How does a binder hold a surface that is partly oily and partly polar? At this site on an SCP-2 sterol transfer family protein from Actinomycetes, helices displayed methionine, phenylalanine and leucine side chains beside a strand and loop bearing charged groups and backbone amides. Burying hydrocarbon is generally favorable, whereas burying a polar group is costly unless it finds a partner.

The target sequence: MAVNTDFEELKQAIASGSKDDLLAYISGYDGGGDALLDTVFRSMPGYFRPEKAQGQQADFQYRITTDTGVREYFVRVADGVCEAGPGTVENPRVTMSVKLPEFLRLLTGKINGMQAFLTGKVRLSGDMFYATKFENWFDRP

The starting binder, a 112-residue nanobody: EVQLVESGGGLVQAGGSLRLSCVASGITSNNLNIAWYRQPPGNERDWVATIAPRRTTYADSVKGRFTVSRDNAKNTLYLQMNSLEPEDTATYYCWDILSQIWGQGTLVTVSS

Predicted structure:
Amino acid sequence: MAVNTDFEELKQAIASGSKDDLLAYISGYDGGGDALLDTVFRSMPGYFRPEKAQGQQADFQYRITTDTGVREYFVRVADGVCEAGPGTVENPRVTMSVKLPEFLRLLTGKINGMQAFLTGKVRLSGDMFYATKFENWFDRP
Amino acid sequence: EVQLVESGGGLVQAGGSLRLSCVASGITSNNLNIAWYRQPPGNERDWVATIAPRRTTYADSVKGRFTVSRDNAKNTLYLQMNSLEPEDTATYYCWDILSQIWGQGTLVTVSS
């Protein structure tokens, strides 16, 4: 999936730099932040670029805090295929814990992942070098 | 430019101890944010430990045996390795999180 027009409003809310604009987008999304997350992870395989992964395999775990609590999602890359959805994987190479607004900023490239880690905006556990490689396997919305 | 130089590797008997150093130069920050990795012969590079301002973390395979520490005044990170096992045999690298620069590595061989 190249550029997904479903995320154009999200990108505009993030580009403004206003925290309030992003929070308004999230609260106004049909089904709220939880539904937005389901949509993001359902869309994620469409952004996957198999040629950039070059046969590498990894499981990533995301723990994302919304207004209803922590939601668990995974992204799995194996054999040139990306799978993503709600749930947990055993022994993920990297686990990311983050609040929903910061996750959306990371997803769209508004903030840099390693800077977000160093400033405490995200919590990463596991192989951080692999996390930087993993990000490069996907286009940005 | 950032440069990282590891040292302290060598041959050690199983059950022994070894202390590695990673000396950093060209760091523009007062804080070291560095991870240790290791590459066993014929295998990919595996994460060992990370030291960063907010926390120190370890791979499960080394918890309780390996300890990282830092001396910011000397721009040096240390990896203390105790209770070494043959499976710890590898080339050990340090990696600077911010610049994404690798050191050249230092070989550790643990004999049974």

Residues are numbered sequentially along each chain, not by an antibody scheme. Every structure and outcome here was computed, and none was measured in a laboratory.

At the start, the binder's framework residues Tyr37, Trp47 and Trp102 lay against the target's Gly126, Asp127 and Phe129, and its Glu44 formed a salt bridge with target Arg93. The three CDR loops faced the hydrophobic helices and the neighboring strand. Each candidate was built on the best design so far, called the baseline, and compared with it.

The first candidate carried W95G. The binder's Trp95, in CDR3, had packed against the target's Met128 and Phe129. The predicted effect on affinity was severely detrimental. No reliable binding arrangement emerged, probably because glycine left nothing to fill the space of the indole ring.

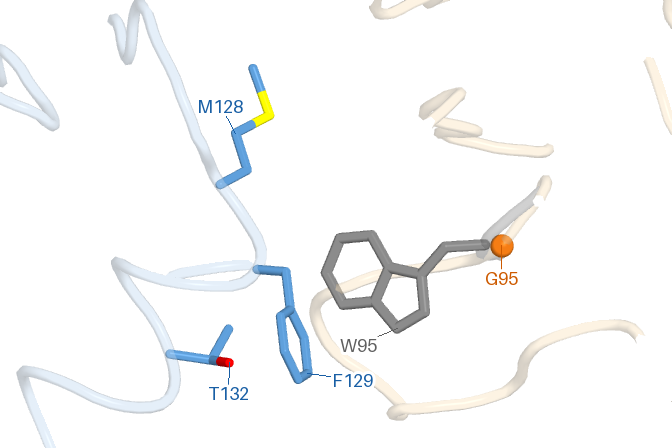
W95G, laid onto the earlier design's pose, is shown near target Met128, Phe129 and Thr132, with the old side chain gray, the new one orange and target residues blue. Only one of the repeated predictions is pictured each time, with dashes for its possible hydrogen bonds; a bond that most other predictions lack is treated as absent in the text.

R54A shortened a CDR2 arginine that had only grazed target Gly120. This candidate came out about level with the baseline in predicted binding. Alanine made no lasting contact, which suggested that the arginine had contributed little. The mutation was not kept.

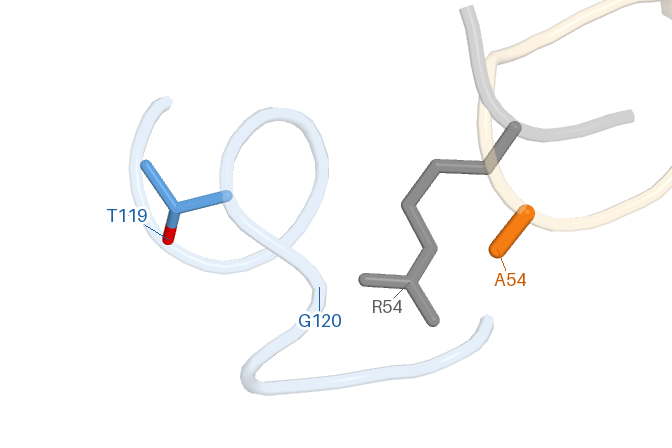
R54A is shown near target Thr119 and Gly120.

Q100K placed a positive charge in CDR3, where glutamine had brushed target Met114 and Thr132. The computed verdict for binding was essentially no change. Lysine found no steady partner and presumably stayed in water, so the starting design remained the baseline.

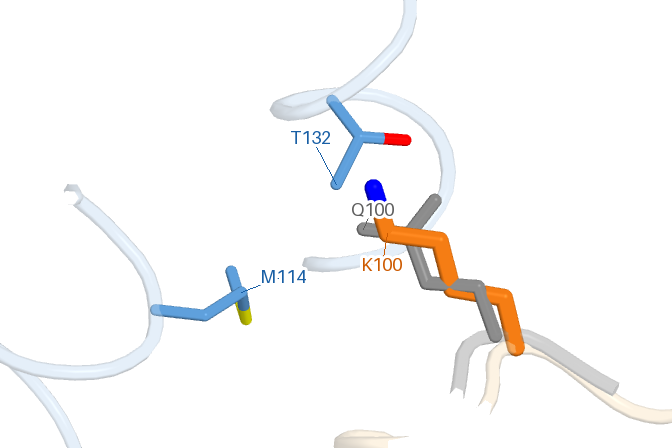
Q100K is shown near target Met114 and Thr132.

L98P replaced a CDR3 leucine that had rested on target Leu118. Once it was introduced, the modelled interaction strengthened. Proline still packed on Leu118, and the binder's adjacent Ile97 gained contact with target Met114. Proline's ring restricts the backbone, and it may have held the loop in a shape suited to the hydrophobic patch. This candidate became the baseline.

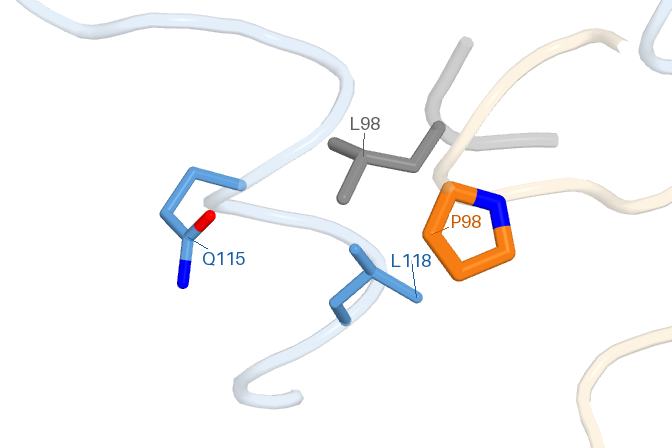
L98P is shown near target Gln115 and Leu118.

W95Y substituted a smaller aromatic ring for the binder's tryptophan on target Met128 and Phe129. The expected effect on affinity was strongly detrimental. The complex could not be placed with confidence. Aromatic character alone was evidently insufficient, and the size and shape of the indole probably mattered.

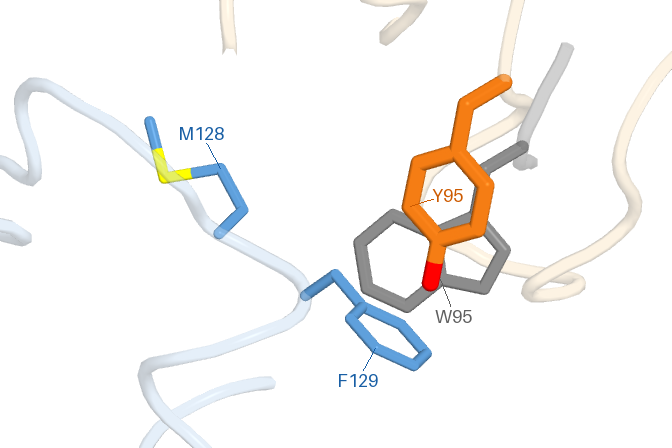
W95Y is shown near target Met128 and Phe129.

T57Q/I97M changed two loops together. In CDR2, Thr57 had made no steady contact, while in CDR3, Ile97 had packed on target Met114, Phe117 and Met128. The pair was predicted to bind better than the baseline. Gln57 hydrogen-bonded to the backbone of target Leu124 and Gly126 and lay against Ser125, and Met97 kept the isoleucine's partners. Glutamine's reach and methionine's flexibility could each have helped, but this comparison did not separate them. Both were carried forward.

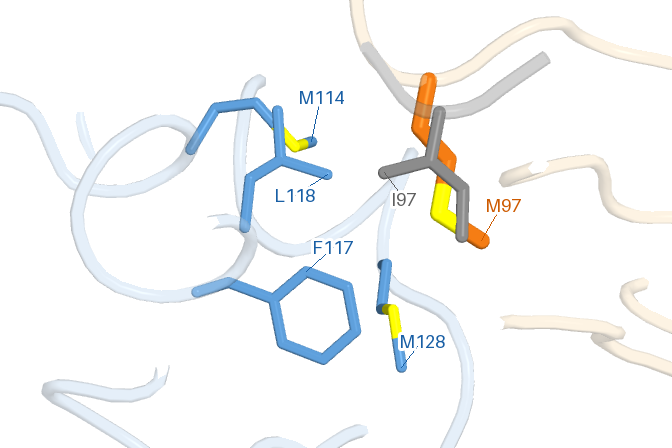
I97M is shown near target Met114, Phe117, Leu118 and Met128.

N33I/M97P altered Asn33 of CDR1, which had packed on target Leu118, and Met97, which had spanned target Met114, Phe117 and Met128. The predicted verdict for binding was impairment. Ile33 met Phe117 instead of Leu118, and Pro97 retained Met114 and Met128 but lost Phe117. The binder's Gln57 gained a hydrogen bond to target Ser125. Either mutation may have loosened the hydrophobic fit, and neither was kept.

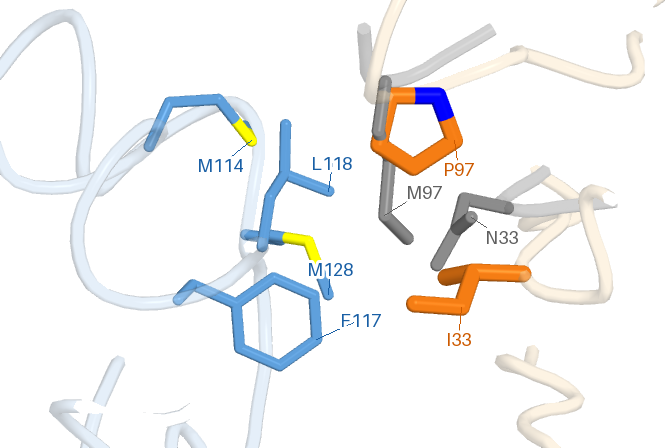
M97P and N33I are shown near target Met114, Phe117, Leu118 and Met128.

T50G removed a CDR2 side chain that had touched target Gly126 and Met128 only lightly. With this mutation, the modelled interaction weakened sharply. No trustworthy pose remained. Such faint contacts did not explain the loss, although threonine may have supported the binder's own strand, which glycine would make more flexible.

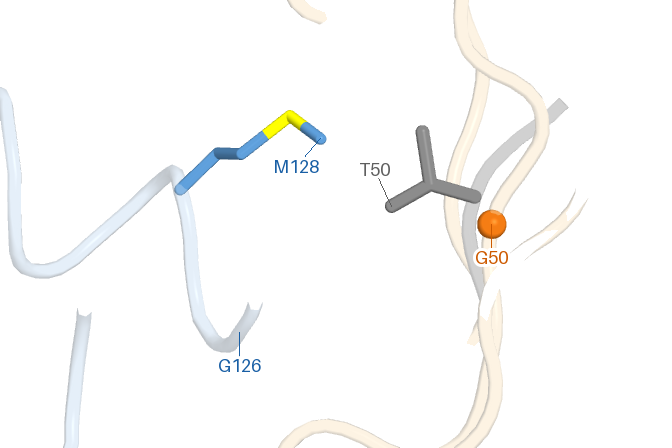
T50G is shown near target Gly126 and Met128.

Q57S shortened the binder's glutamine, which had packed on target Ser125 and bonded to the backbone of Leu124 and Gly126. The computed effect on affinity was detrimental. Serine, like the original threonine, made no persistent contact. A hydroxyl can form hydrogen bonds, but here it was apparently too close to its own backbone to reach the target.

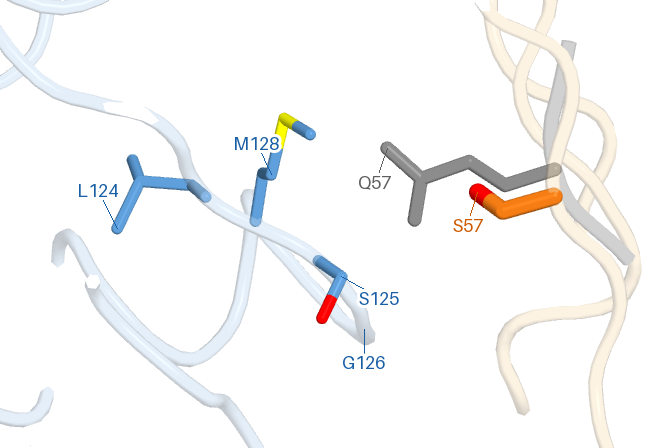
Q57S is shown near target Leu124, Ser125, Gly126 and Met128.

P98D put a carboxylate in CDR3, where proline had packed on target Leu118. This candidate fell behind the baseline in predicted binding. Aspartate scarcely reached Leu118, though the binder's Ala52 picked up contact with target Phe117. A charge is a poor partner for leucine, and the loop had probably also lost proline's restraint.

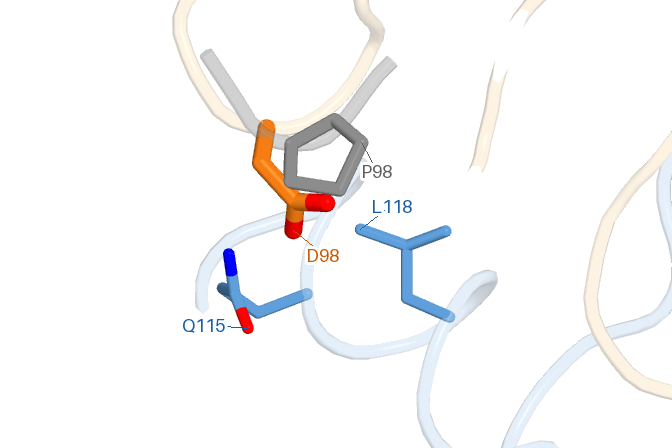
P98D is shown near target Gln115 and Leu118.

N33L/R54Y replaced the binder's Asn33, which had lain on target Leu118, and Arg54, which had no regular partner in this baseline. The modelled verdict for binding was impairment. Leu33 packed on both Phe117 and Leu118, and Tyr54 hydrogen-bonded to the Phe117 backbone, but the binder's Pro98 lost its hold on Leu118. The new contacts may have come at the expense of CDR3's fit, though neither mutation could be blamed alone.

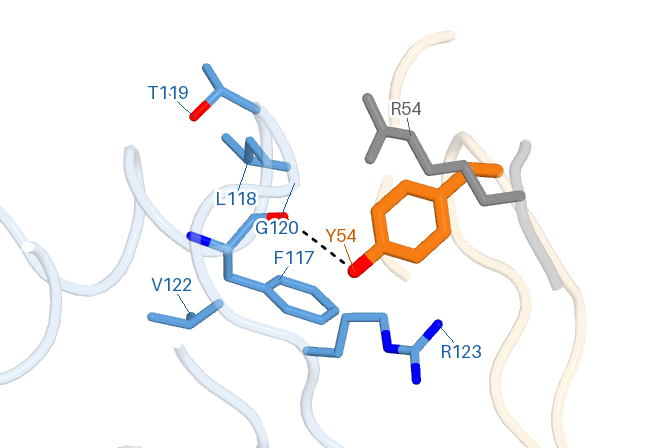
R54Y is shown near target Phe117, Leu118, Thr119, Gly120, Val122 and Arg123.

R54G/P98L removed the binder's unengaged Arg54 side chain and restored leucine where Pro98 had packed on target Leu118. Once the pair was introduced, the predicted interaction weakened. Gly54 made no steady contact, Leu98 still packed on Leu118, and the binder's Arg55 came against target Phe117. The result agreed with the earlier preference for proline, although glycine could also have loosened CDR2.

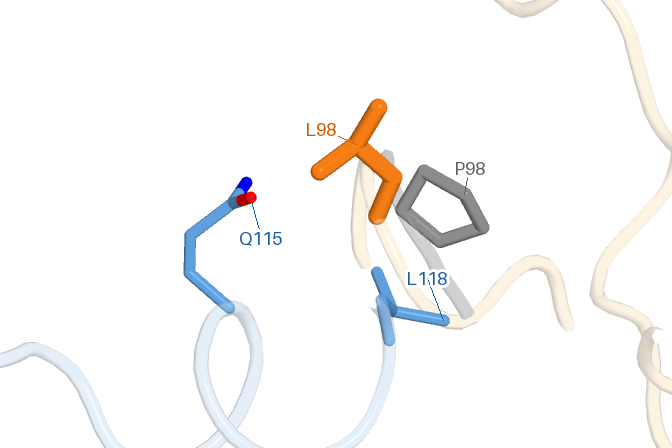
P98L is shown near target Gln115 and Leu118.

W95F/Q100R changed two CDR3 residues: the tryptophan on target Met128 and Phe129, and the glutamine at the fringe of Met114 and Thr132. The expected effect on affinity was heavily detrimental. The binder had no dependable placement. Losing the indole was the likelier cause, given the other substitutions at 95 and the tolerance of lysine at 100, but arginine was not tested alone.

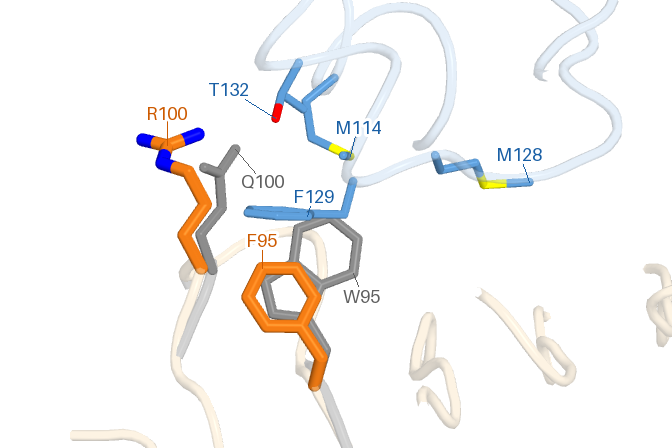
W95F and Q100R, laid onto the earlier design's pose, are shown near target Met114, Met128, Phe129 and Thr132.

N33W/R54K enlarged the binder's Asn33, which had touched target Leu118, and exchanged its free Arg54 for another cation. The candidate was predicted to bind less well than the baseline. Trp33 packed on Phe117 and Leu118, while Lys54 stayed unengaged. The contacts offered no clear explanation, but every candidate with a hydrophobic residue at 33 had now lost ground, always alongside a second mutation.

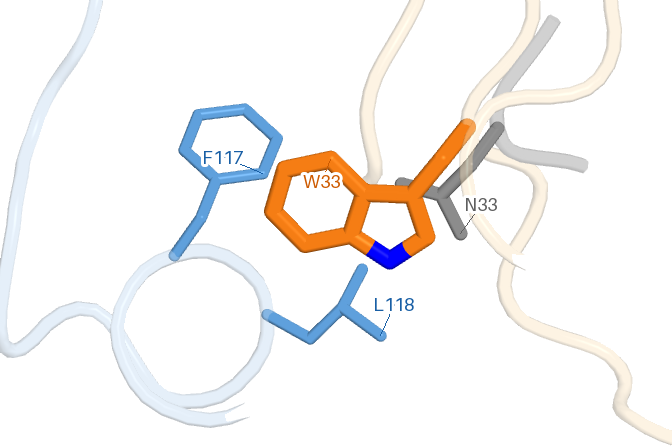
N33W is shown near target Phe117 and Leu118.

P98I offered a branched hydrocarbon in place of the binder's proline on target Leu118. The computed verdict for binding was impairment. Isoleucine made only glancing contact with Leu118. Since leucine, aspartate and isoleucine had all trailed proline, ring shape or backbone restraint seemed to matter more than hydrophobicity.

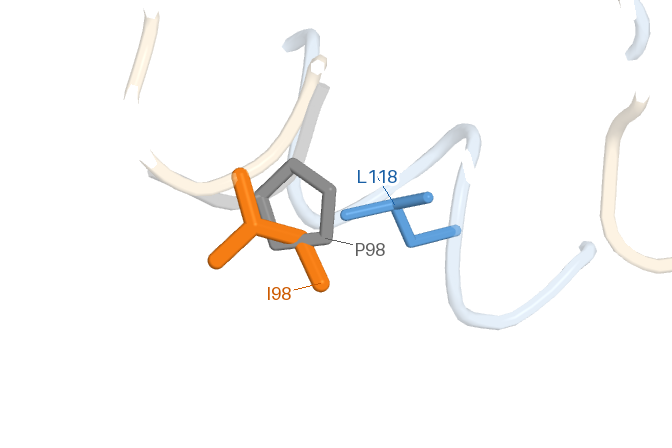
P98I is shown near target Leu118.

P53M replaced a CDR2 proline that had made no sustained contact with the target. With it in place, the modelled interaction strengthened. Met53 packed on target Phe117 and Leu118, and the binder's Ala52 also settled against Phe117. The long, flexible side chain probably covered hydrophobic surface that proline could not reach. This candidate became the baseline.

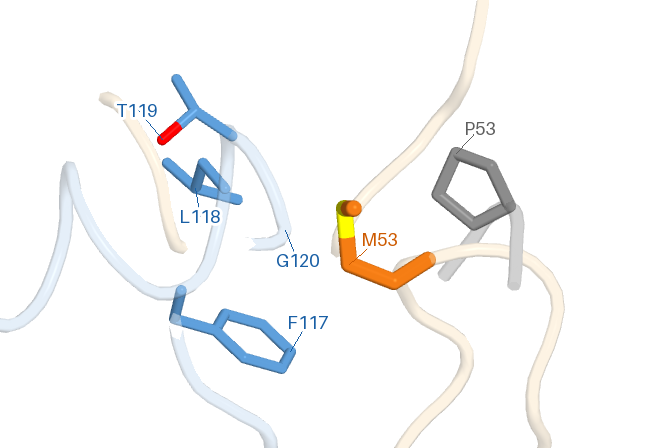
P53M is shown near target Phe117, Leu118, Thr119 and Gly120.

R55T removed a CDR2 arginine that had packed against target Arg123, bringing like charges together. No appreciable effect on affinity was predicted. Threonine made no steady contact, so relief from repulsion may have been offset by lost packing. The baseline kept its arginine.

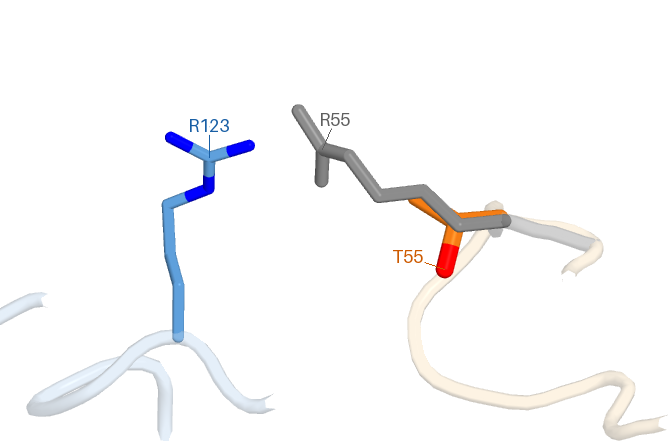
R55T is shown near target Arg123.

Q57I exchanged the binder's amide, which had lain on target Ser125 and bonded to the backbone of Leu124 and Gly126, for a hydrocarbon. This candidate came out far behind the baseline in predicted binding. Isoleucine merely brushed Leu124 and Met128, although the binder's Thr50 gained packing on target Met128 and its Trp95 on Met114. Like serine, isoleucine lost the backbone hydrogen bonds, and it may also have shielded those polar groups from water.

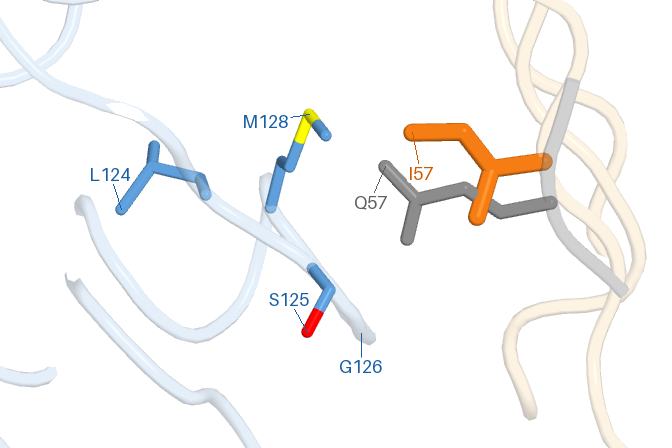
Q57I is shown near target Leu124, Ser125, Gly126 and Met128.

The best design overall carried P53M/T57Q/I97M/L98P. Its interface was modelled with confidence, and it was predicted to bind far better than the starting nanobody.

The final sequence: EVQLVESGGGLVQAGGSLRLSCVASGITSNNLNIAWYRQPPGNERDWVATIAMRRTQYADSVKGRFTVSRDNAKNTLYLQMNSLEPEDTATYYCWDMPSQIWGQGTLVTVSS

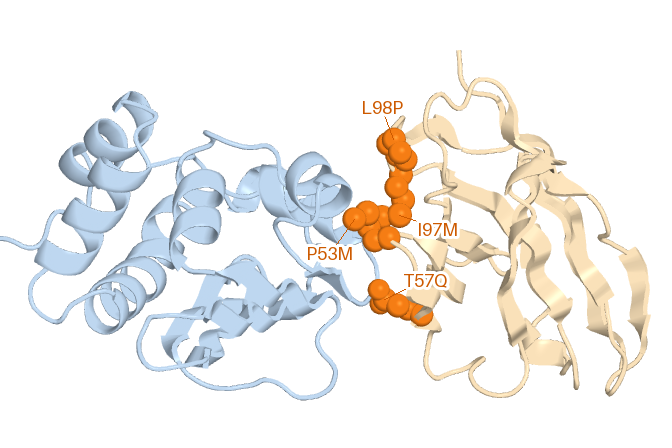
The whole final complex is shown with the target pale blue, the binder pale orange and the side chains that differ from the start as orange spheres.

For this target, the predictions favored hydrophobic cover for the helices and a polar partner for the adjoining backbone. The target's Met128 and Phe129 called for tryptophan at binder position 95. Its Met114, Phe117 and Leu118 were best covered by methionine at 53, compact proline at 98 and a sizeable nonpolar residue such as methionine at 97. The backbone of target Leu124 and Gly126 favored the long, polar glutamine at 57. Around these, the binder's Tyr37 hydrogen-bonded to target Asp127 and the Phe129 backbone, and its Trp47 and Trp102 added packing, although none of these framework residues was varied.

The predictions argued against shrinking Trp95, putting glycine at 50, using a short or nonpolar residue at 57, and replacing Pro98. Hydrophobic residues at 33 also looked unfavorable, though they were seen only in pairs. Single mutations at 54, 55 and 100 made little difference. Additional contacts were not enough in themselves, and the favored designs were those that extended the interface while preserving the packing and hydrogen bonds already in place.